Engineer: The target is the Pseudomonas ATP-dependent hsl protease ATP-binding subunit HslU (LapA), possibly one domain of it: MSKIASPVSQARDSYELVGRRIQRLIAAPGVQKVQVVTVARNDDESPEAWQQVLQEIEDTSGVRMERLESGAVRIGWREYCEA

The starting nanobody, numbered sequentially along its chain, is: QVKLEESGGGSVQTGGSLRLTCAASGRTSSIRIVGWFRQAPGKEREFVSGINLPWGYIGYADSVKGRFTISRDNAKNTVDLQMNSLKPEDTAIYYCAATLNILKMRNQEFYEYWGQGTQVTVSS

A model of the two together, with the target as the first chain:
Amino acid sequence: MSKIASPVSQARDSYELVGRRIQRLIAAPGVQKVQVVTVARNDDESPEAWQQVLQEIEDTSGVRMERLESGAVRIGWREYCEA
Amino acid sequence: QVKLEESGGGSVQTGGSLRLTCAASGRTSSIRIVGWFRQAPGKEREFVSGINLPWGYIGYADSVKGRFTISRDNAKNTVDLQMNSLKPEDTAIYYCAATLNILKMRNQEFYEYWGQGTQVTVSS
Repeated sequence: MSKIASPVSQARDSYELVGRRIQRLIAAPGVQKVQVVTVARNDDESPEAWQQVLQEIEDTSGVRMERLESGAVRIGWREYCEA
Repeated sequence: QVKLEESGGGSVQTGGSLRLTCAASGRTSSIRIVGWFRQAPGKEREFVSGINLPWGYIGYADSVKGRFTISRDNAKNTVDLQMNSLKPEDTAIYYCAATLNILKMRNQEFYEYWGQGTQVTVSS
């Protein structure tokens, strides 16, 4: 599977990269214990991809999302939201 | 609706390999996660492996990590589970399942669609 991007595939790659990063953070053992994580968009991540991923997460059953003044988001869930 | 069909089960000796395939048909565009679960006789069904289709994130149960590999083929709407270095403890009915929930890979309660299962038997 090649990730050398044409212009069209760069937007999808950004979405996948943001989603995978957040999923990896959620899967971290410390985060799984407390069932909450705060994440912010990295400078190299598309703002559009960031918002799309946040929308997918916010639409997820059993997940709460709080948007912070800093632009970061706090994502919390019941014990069944696992990676 | 989505239909899932497993194939590739069978009997092998310890140390052998099998490749399971989960074929999805119907309205598959809304599926977010495909997971493999297994149930051994007298035990509760347990998570084996899963793949988050939009993000490409892959999870494994600790008991299979390093031995099993999950992969997808978007063109065929299939998800495969390559099982290497099989042990008698891997004997179970293996189920493919799908959920529309993008974050809840490991909890079978959130999977809406289930295949009928395929038997894997590993003899010593």

Analyst: Every structure and outcome here is a computed prediction, with no lab measurement behind it.

Engineer: The first round puts N101S and M105V into the binder's CDR3. Tell me plainly whether they help or harm predicted binding.

Analyst: They harm it. Neither the start nor the variant settles into a reliable pose, so contacts cannot explain why. The start remains the running best.

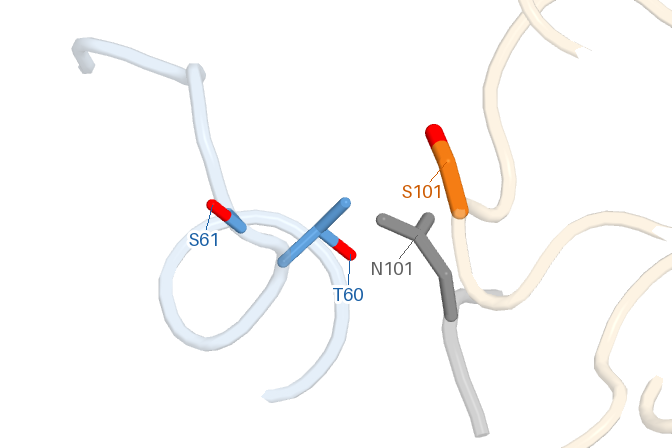
N101S near target T60 and S61, with the old side chain gray, the new one orange and target residues blue. The close-ups each come from a single predicted structure, whose polar contacts are dashed; only those that persist from model to model count as bonds in the text.

Engineer: Should I expect R32Y in CDR1, with R106H and F110L in CDR3, to boost binding?

Analyst: No, expect a decline. The binder's placement is still uncertain, which leaves the cause open, and the substitutions are dropped.

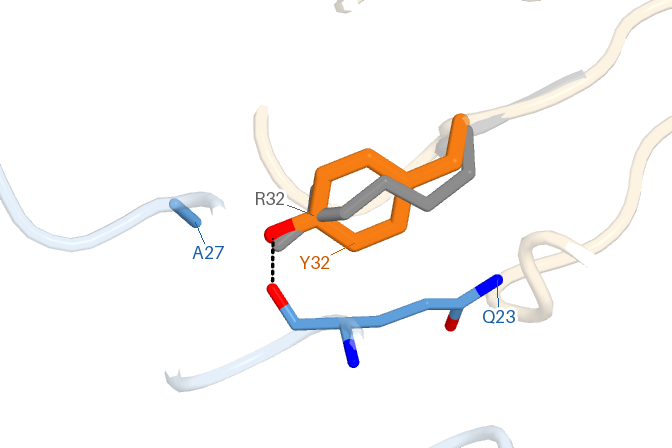
R32Y near target Q23 and A27, with the old binder laid onto the new pose.

Engineer: Judge W55Y in CDR2 together with F110T: does predicted binding drop?

Analyst: Yes, it drops. Both side chains shrink, but without a trustworthy pose I cannot tie that to any lost contact. The start stays.

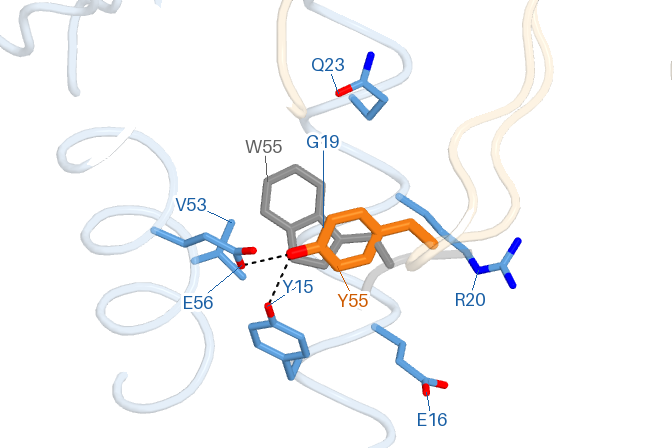
W55Y among target Y15, G19, R20, Q23 and V53.

Engineer: Is it correct to say that P54N with R106P outperforms the running best?

Analyst: Correct, it is predicted to bind better, and it becomes the running best. A defined pose emerges, in which binder N54 in CDR2 hydrogen-bonds to target Y15, something a proline side chain cannot do. Binder P106 has no stable contact, though it may restrict the shape of CDR3. Either substitution could be responsible.

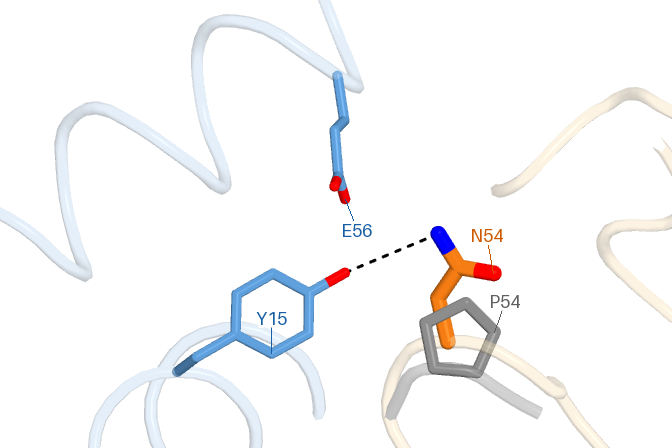
P54N beside target Y15 and E56.

Engineer: Could adding I58K, K104L and F110Y cost the binder some of its grip?

Analyst: No, the modelled grip tightens greatly, and all three carry forward. Binder K104 lay against target W77, whereas L104 makes a backbone hydrogen bond to Q23 on a target helix. Binder F110 rested on target Y80, while Y110 lies against target loop residues W77 and R78 and hydrogen-bonds to the R78 backbone, as its added hydroxyl allows. Position 58 in CDR2 has no lasting contact either way.

Elsewhere, binder N54 gains packing on target Y15, and binder I102 on target E56 and I57. Hydrogen bonds from binder N52 and W55 to target Q23 and E56 disappear, as does a close approach of like charges between binder R72 and target R12. The interface shifts broadly, so no single substitution earns the credit.

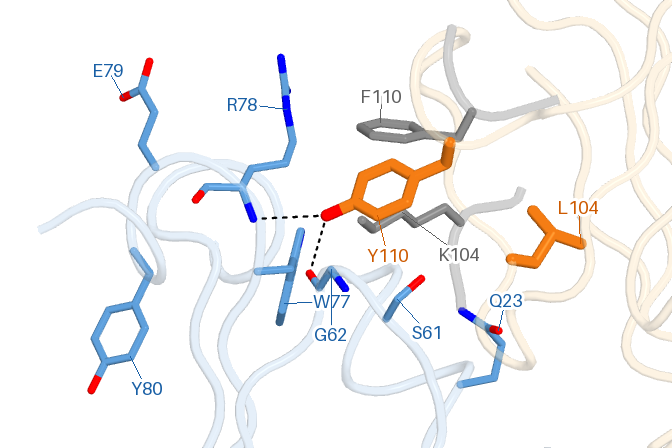
F110Y and K104L with target Q23, W77, R78 and Y80.

Engineer: Do T99S, N107Q and E112Q, all in CDR3, help or harm predicted binding?

Analyst: Neither, really. Binder Q107 keeps the asparagine's contact with target R78 and adds a hydrogen bond to target Q32, while binder positions 99 and 112 remain unengaged. The extra bond brings no net gain, and the running best stands.

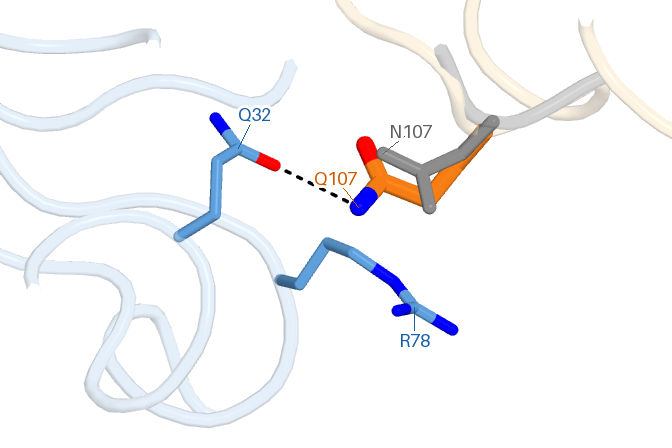
N107Q with target Q32 and R78.

Engineer: Should I expect a boost from L104H and Y110Q?

Analyst: No, expect a steep decline. Binder H104 gives up the backbone bond to target Q23 to pack against and hydrogen-bond with target W77. Binder Q110 loses the tyrosine's hold on that loop, and binder M105 and Y57 come away from target I26 and R20. Binder N52 and I102 now bond to target Q23, which suggests a less favorable seating.

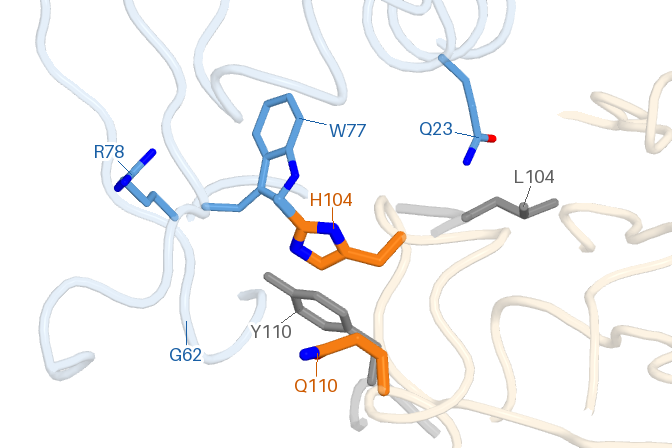
Y110Q and L104H with target Q23, G62, W77 and R78.

Engineer: Judge N101H with L103F: does binding drop?

Analyst: Yes, it is predicted to drop. Binder L103 sits among target I26, I57 and V63, and phenylalanine keeps these while also reaching target I22 and I75. Binder N101 rested on target T60, whereas histidine only grazes T60 and S61. Binder M105 also leaves target I26. The larger ring may displace its neighbors, though the histidine could equally be at fault.

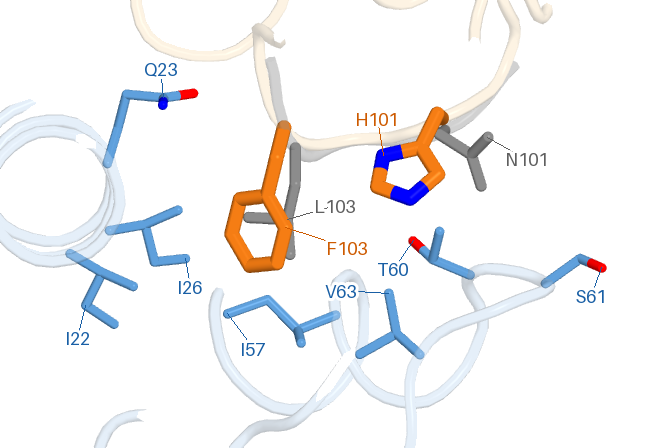
L103F and N101H with target I22, I26, I57, T60 and V63.

Engineer: Is it correct that N101Y with L104F outperforms the running best?

Analyst: No, its predicted binding is far weaker. Binder Y101 loses the packing on target T60 and merely brushes S61. Binder F104 lies on target W77 without the backbone bond to Q23. Next door, binder M105 loses target I26 and W77, and binder P106 loses a contact with target Q32 that it has in the running best. Two bulky rings may be more than this stretch of CDR3 can accommodate.

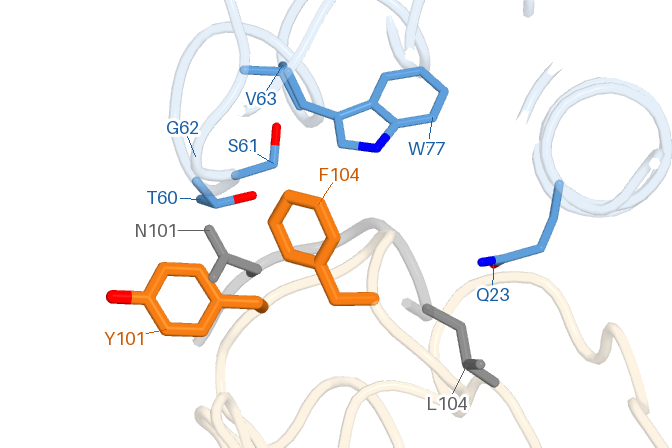
L104F and N101Y with target Q23, T60, S61 and W77.

Engineer: Could L53I, N107H and Y110D cost some grip?

Analyst: Yes, the predicted grip loosens. Position 53 in CDR2 only skims target R12 with either side chain. Binder H107 trades packing on target R78 for a hydrogen bond to target Q32. Binder D110 forms a salt bridge with target R78 in place of the tyrosine's packing and hydrogen bond. Pairing those charges apparently does not offset the round's losses.

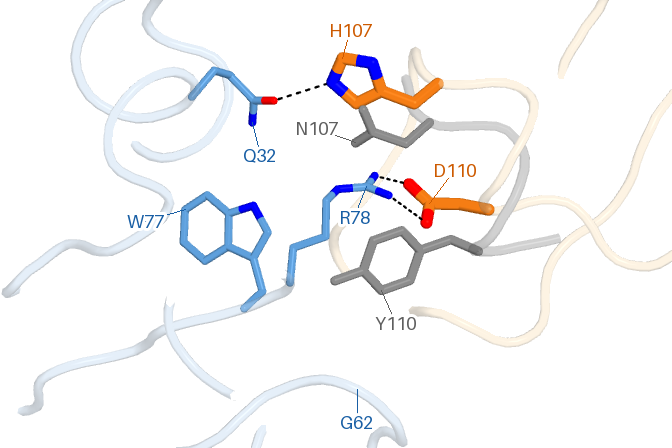
Y110D and N107H with target Q32, W77 and R78.

Engineer: Tell me plainly whether L104V with Y110W helps or harms.

Analyst: It harms predicted binding. Binder V104 contacts target W77 and loses the backbone bond to Q23. Binder W110 lies against target W77 and C81 but no longer holds R78, and binder M105 loses both its packing partners. Valine is smaller than leucine and still hydrophobic, so shape may matter at 104 beyond bulk or greasiness, although the tryptophan clouds that reading.

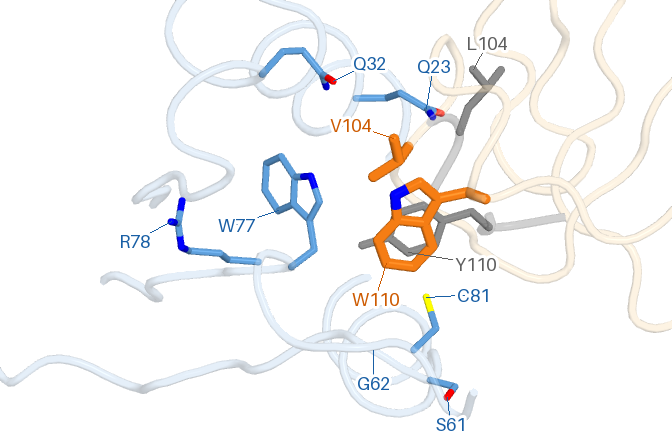
Y110W and L104V with target Q23, W77, R78 and C81.

Engineer: Should I expect I102A, L103W and Y110D to boost binding?

Analyst: No, expect a large decline. Binder I102 packed against target E56 and I57 with a backbone bond to T60, and alanine replaces all that with a backbone bond to target Q23. Binder W103 keeps the leucine's hydrophobic partners and adds target T60, while binder D110 again pairs with target R78. Binder N54 and L104 lose their bonds to target Y15 and Q23, so moving bulk from 102 to 103 may unsettle both loops.

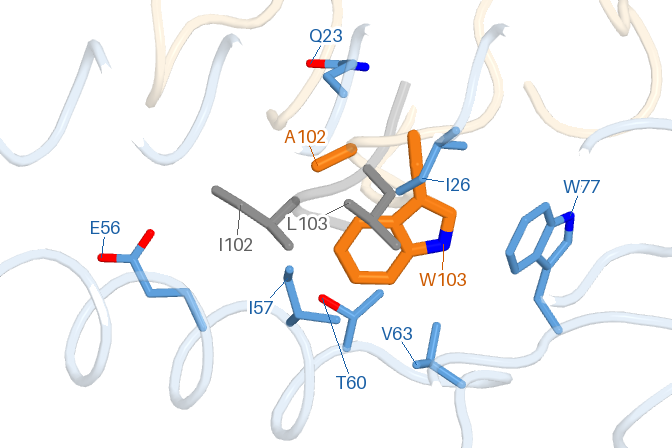
L103W and I102A with target Q23, I26, E56, I57, T60 and V63.

Engineer: Judge the W55F, M105I and Y110F variant: does binding drop?

Analyst: Yes, computed binding drops. Binder W55 hydrogen-bonds to target Y15 and nestles among target Y15, G19, Q23, V53 and I57. Phenylalanine, smaller and lacking the ring NH, loses that bond and the Q23 and I57 contacts. Binder I105 keeps the methionine's partners. Binder F110 moves to target G62 and V63, while binder N107 and E109 let go of target R78. Either aromatic's lost polar group could contribute.

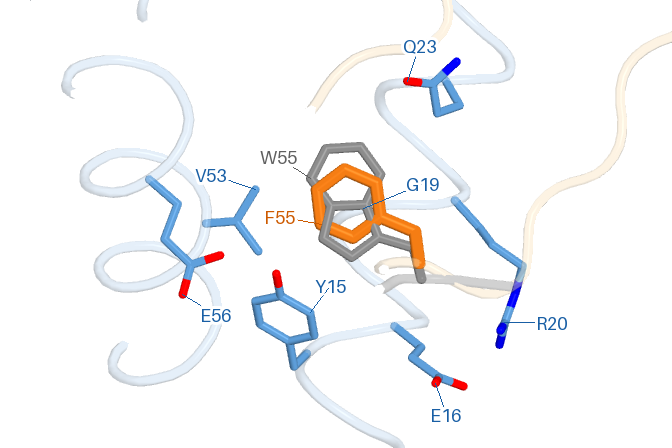
W55F among target Y15, G19, R20, Q23 and V53.

Engineer: Is it correct to say that W55I with M105L beats the running best?

Analyst: No, it is predicted to fall far short. Binder I55 keeps the backbone bond to target R20 and touches target E16, G19, R20 and Q23, but no longer reaches Y15, V53 or I57. Binder L105 keeps target W77 and loses I26. A new salt bridge from binder R32 to target E56 does not rescue the variant. Isoleucine seems too small to span the helices as tryptophan does.

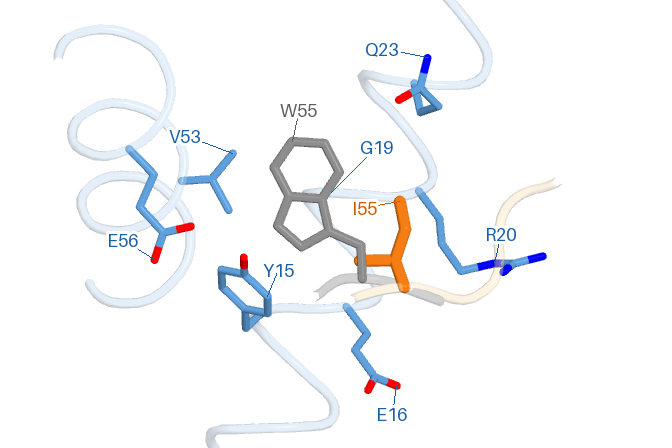
W55I among target Y15, E16, G19, R20, Q23 and V53.

Engineer: Could N107S and Y110K loosen the grip?

Analyst: No, the predicted grip stays about as before, and the running best is retained. Binder S107 loses target R78, binder K110 only grazes target W77, and the salt bridge from binder E109 to target R78 goes. The contacts do not explain this tolerance, but it cautions against blaming earlier declines on the loss of Y110 alone.

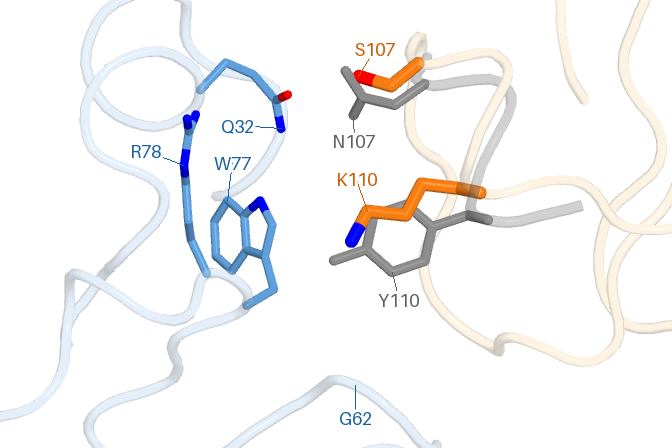
Y110K and N107S with target Q32, W77 and R78.

Engineer: Do L53Q and L104H help or harm?

Analyst: They harm predicted binding severely. Binder Q53, like the leucine, hardly meets target R12. Binder H104 again exchanges the backbone bond to target Q23 for packing on W77, and binder N101, I102 and M105 lose their packing on target T60, I57 and I26, respectively. Histidine is the likelier cause, since both rounds containing it fall sharply, though it never appears alone.

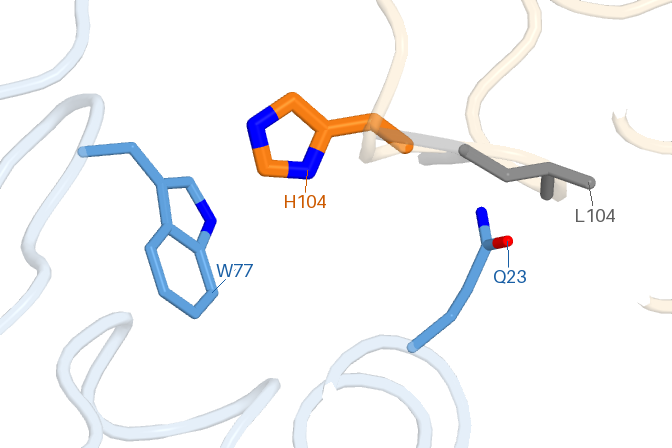
L104H with target Q23 and W77.

Engineer: Which design comes out best overall?

Analyst: The one from the fifth round, carrying P54N, I58K, K104L, R106P and F110Y. It has a confidently modelled interface and is predicted to bind far better than the start: QVKLEESGGGSVQTGGSLRLTCAASGRTSSIRIVGWFRQAPGKEREFVSGINLNWGYKGYADSVKGRFTISRDNAKNTVDLQMNSLKPEDTAIYYCAATLNILLMPNQEYYEYWGQGTQVTVSS

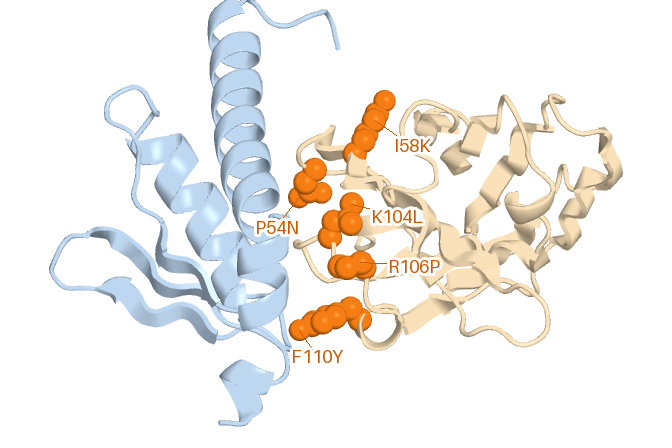
The whole final complex, with the target pale blue, the binder pale orange and side chains that differ from the start as orange spheres.

Engineer: What does this target want from a binder?

Analyst: The predictions favor hydrophobic packing on its helices, supported by hydrogen bonds, though each preference is inferred from grouped substitutions. In CDR2, that means N54 bonding to target Y15, tryptophan at 55 spanning the helices, and Y57 against target R20, Q23 and R24.

In CDR3, they favor a compact N101 on target T60, I102 on target E56 and I57, and L103 among target I26, I57 and V63. Binder L104 holds target Q23 through a backbone bond, M105 bridges target I26 and W77, and P106 meets target Q32. Binder N107, E109 and Y110 engage target R78, but that edge appears more forgiving, since serine at 107 with lysine at 110 is tolerated.

The predictions argue against shrinking binder W55 or I102, putting rings at 101, 103 or 104, and accepting a new hydrogen bond or salt bridge at the price of packing on the helices.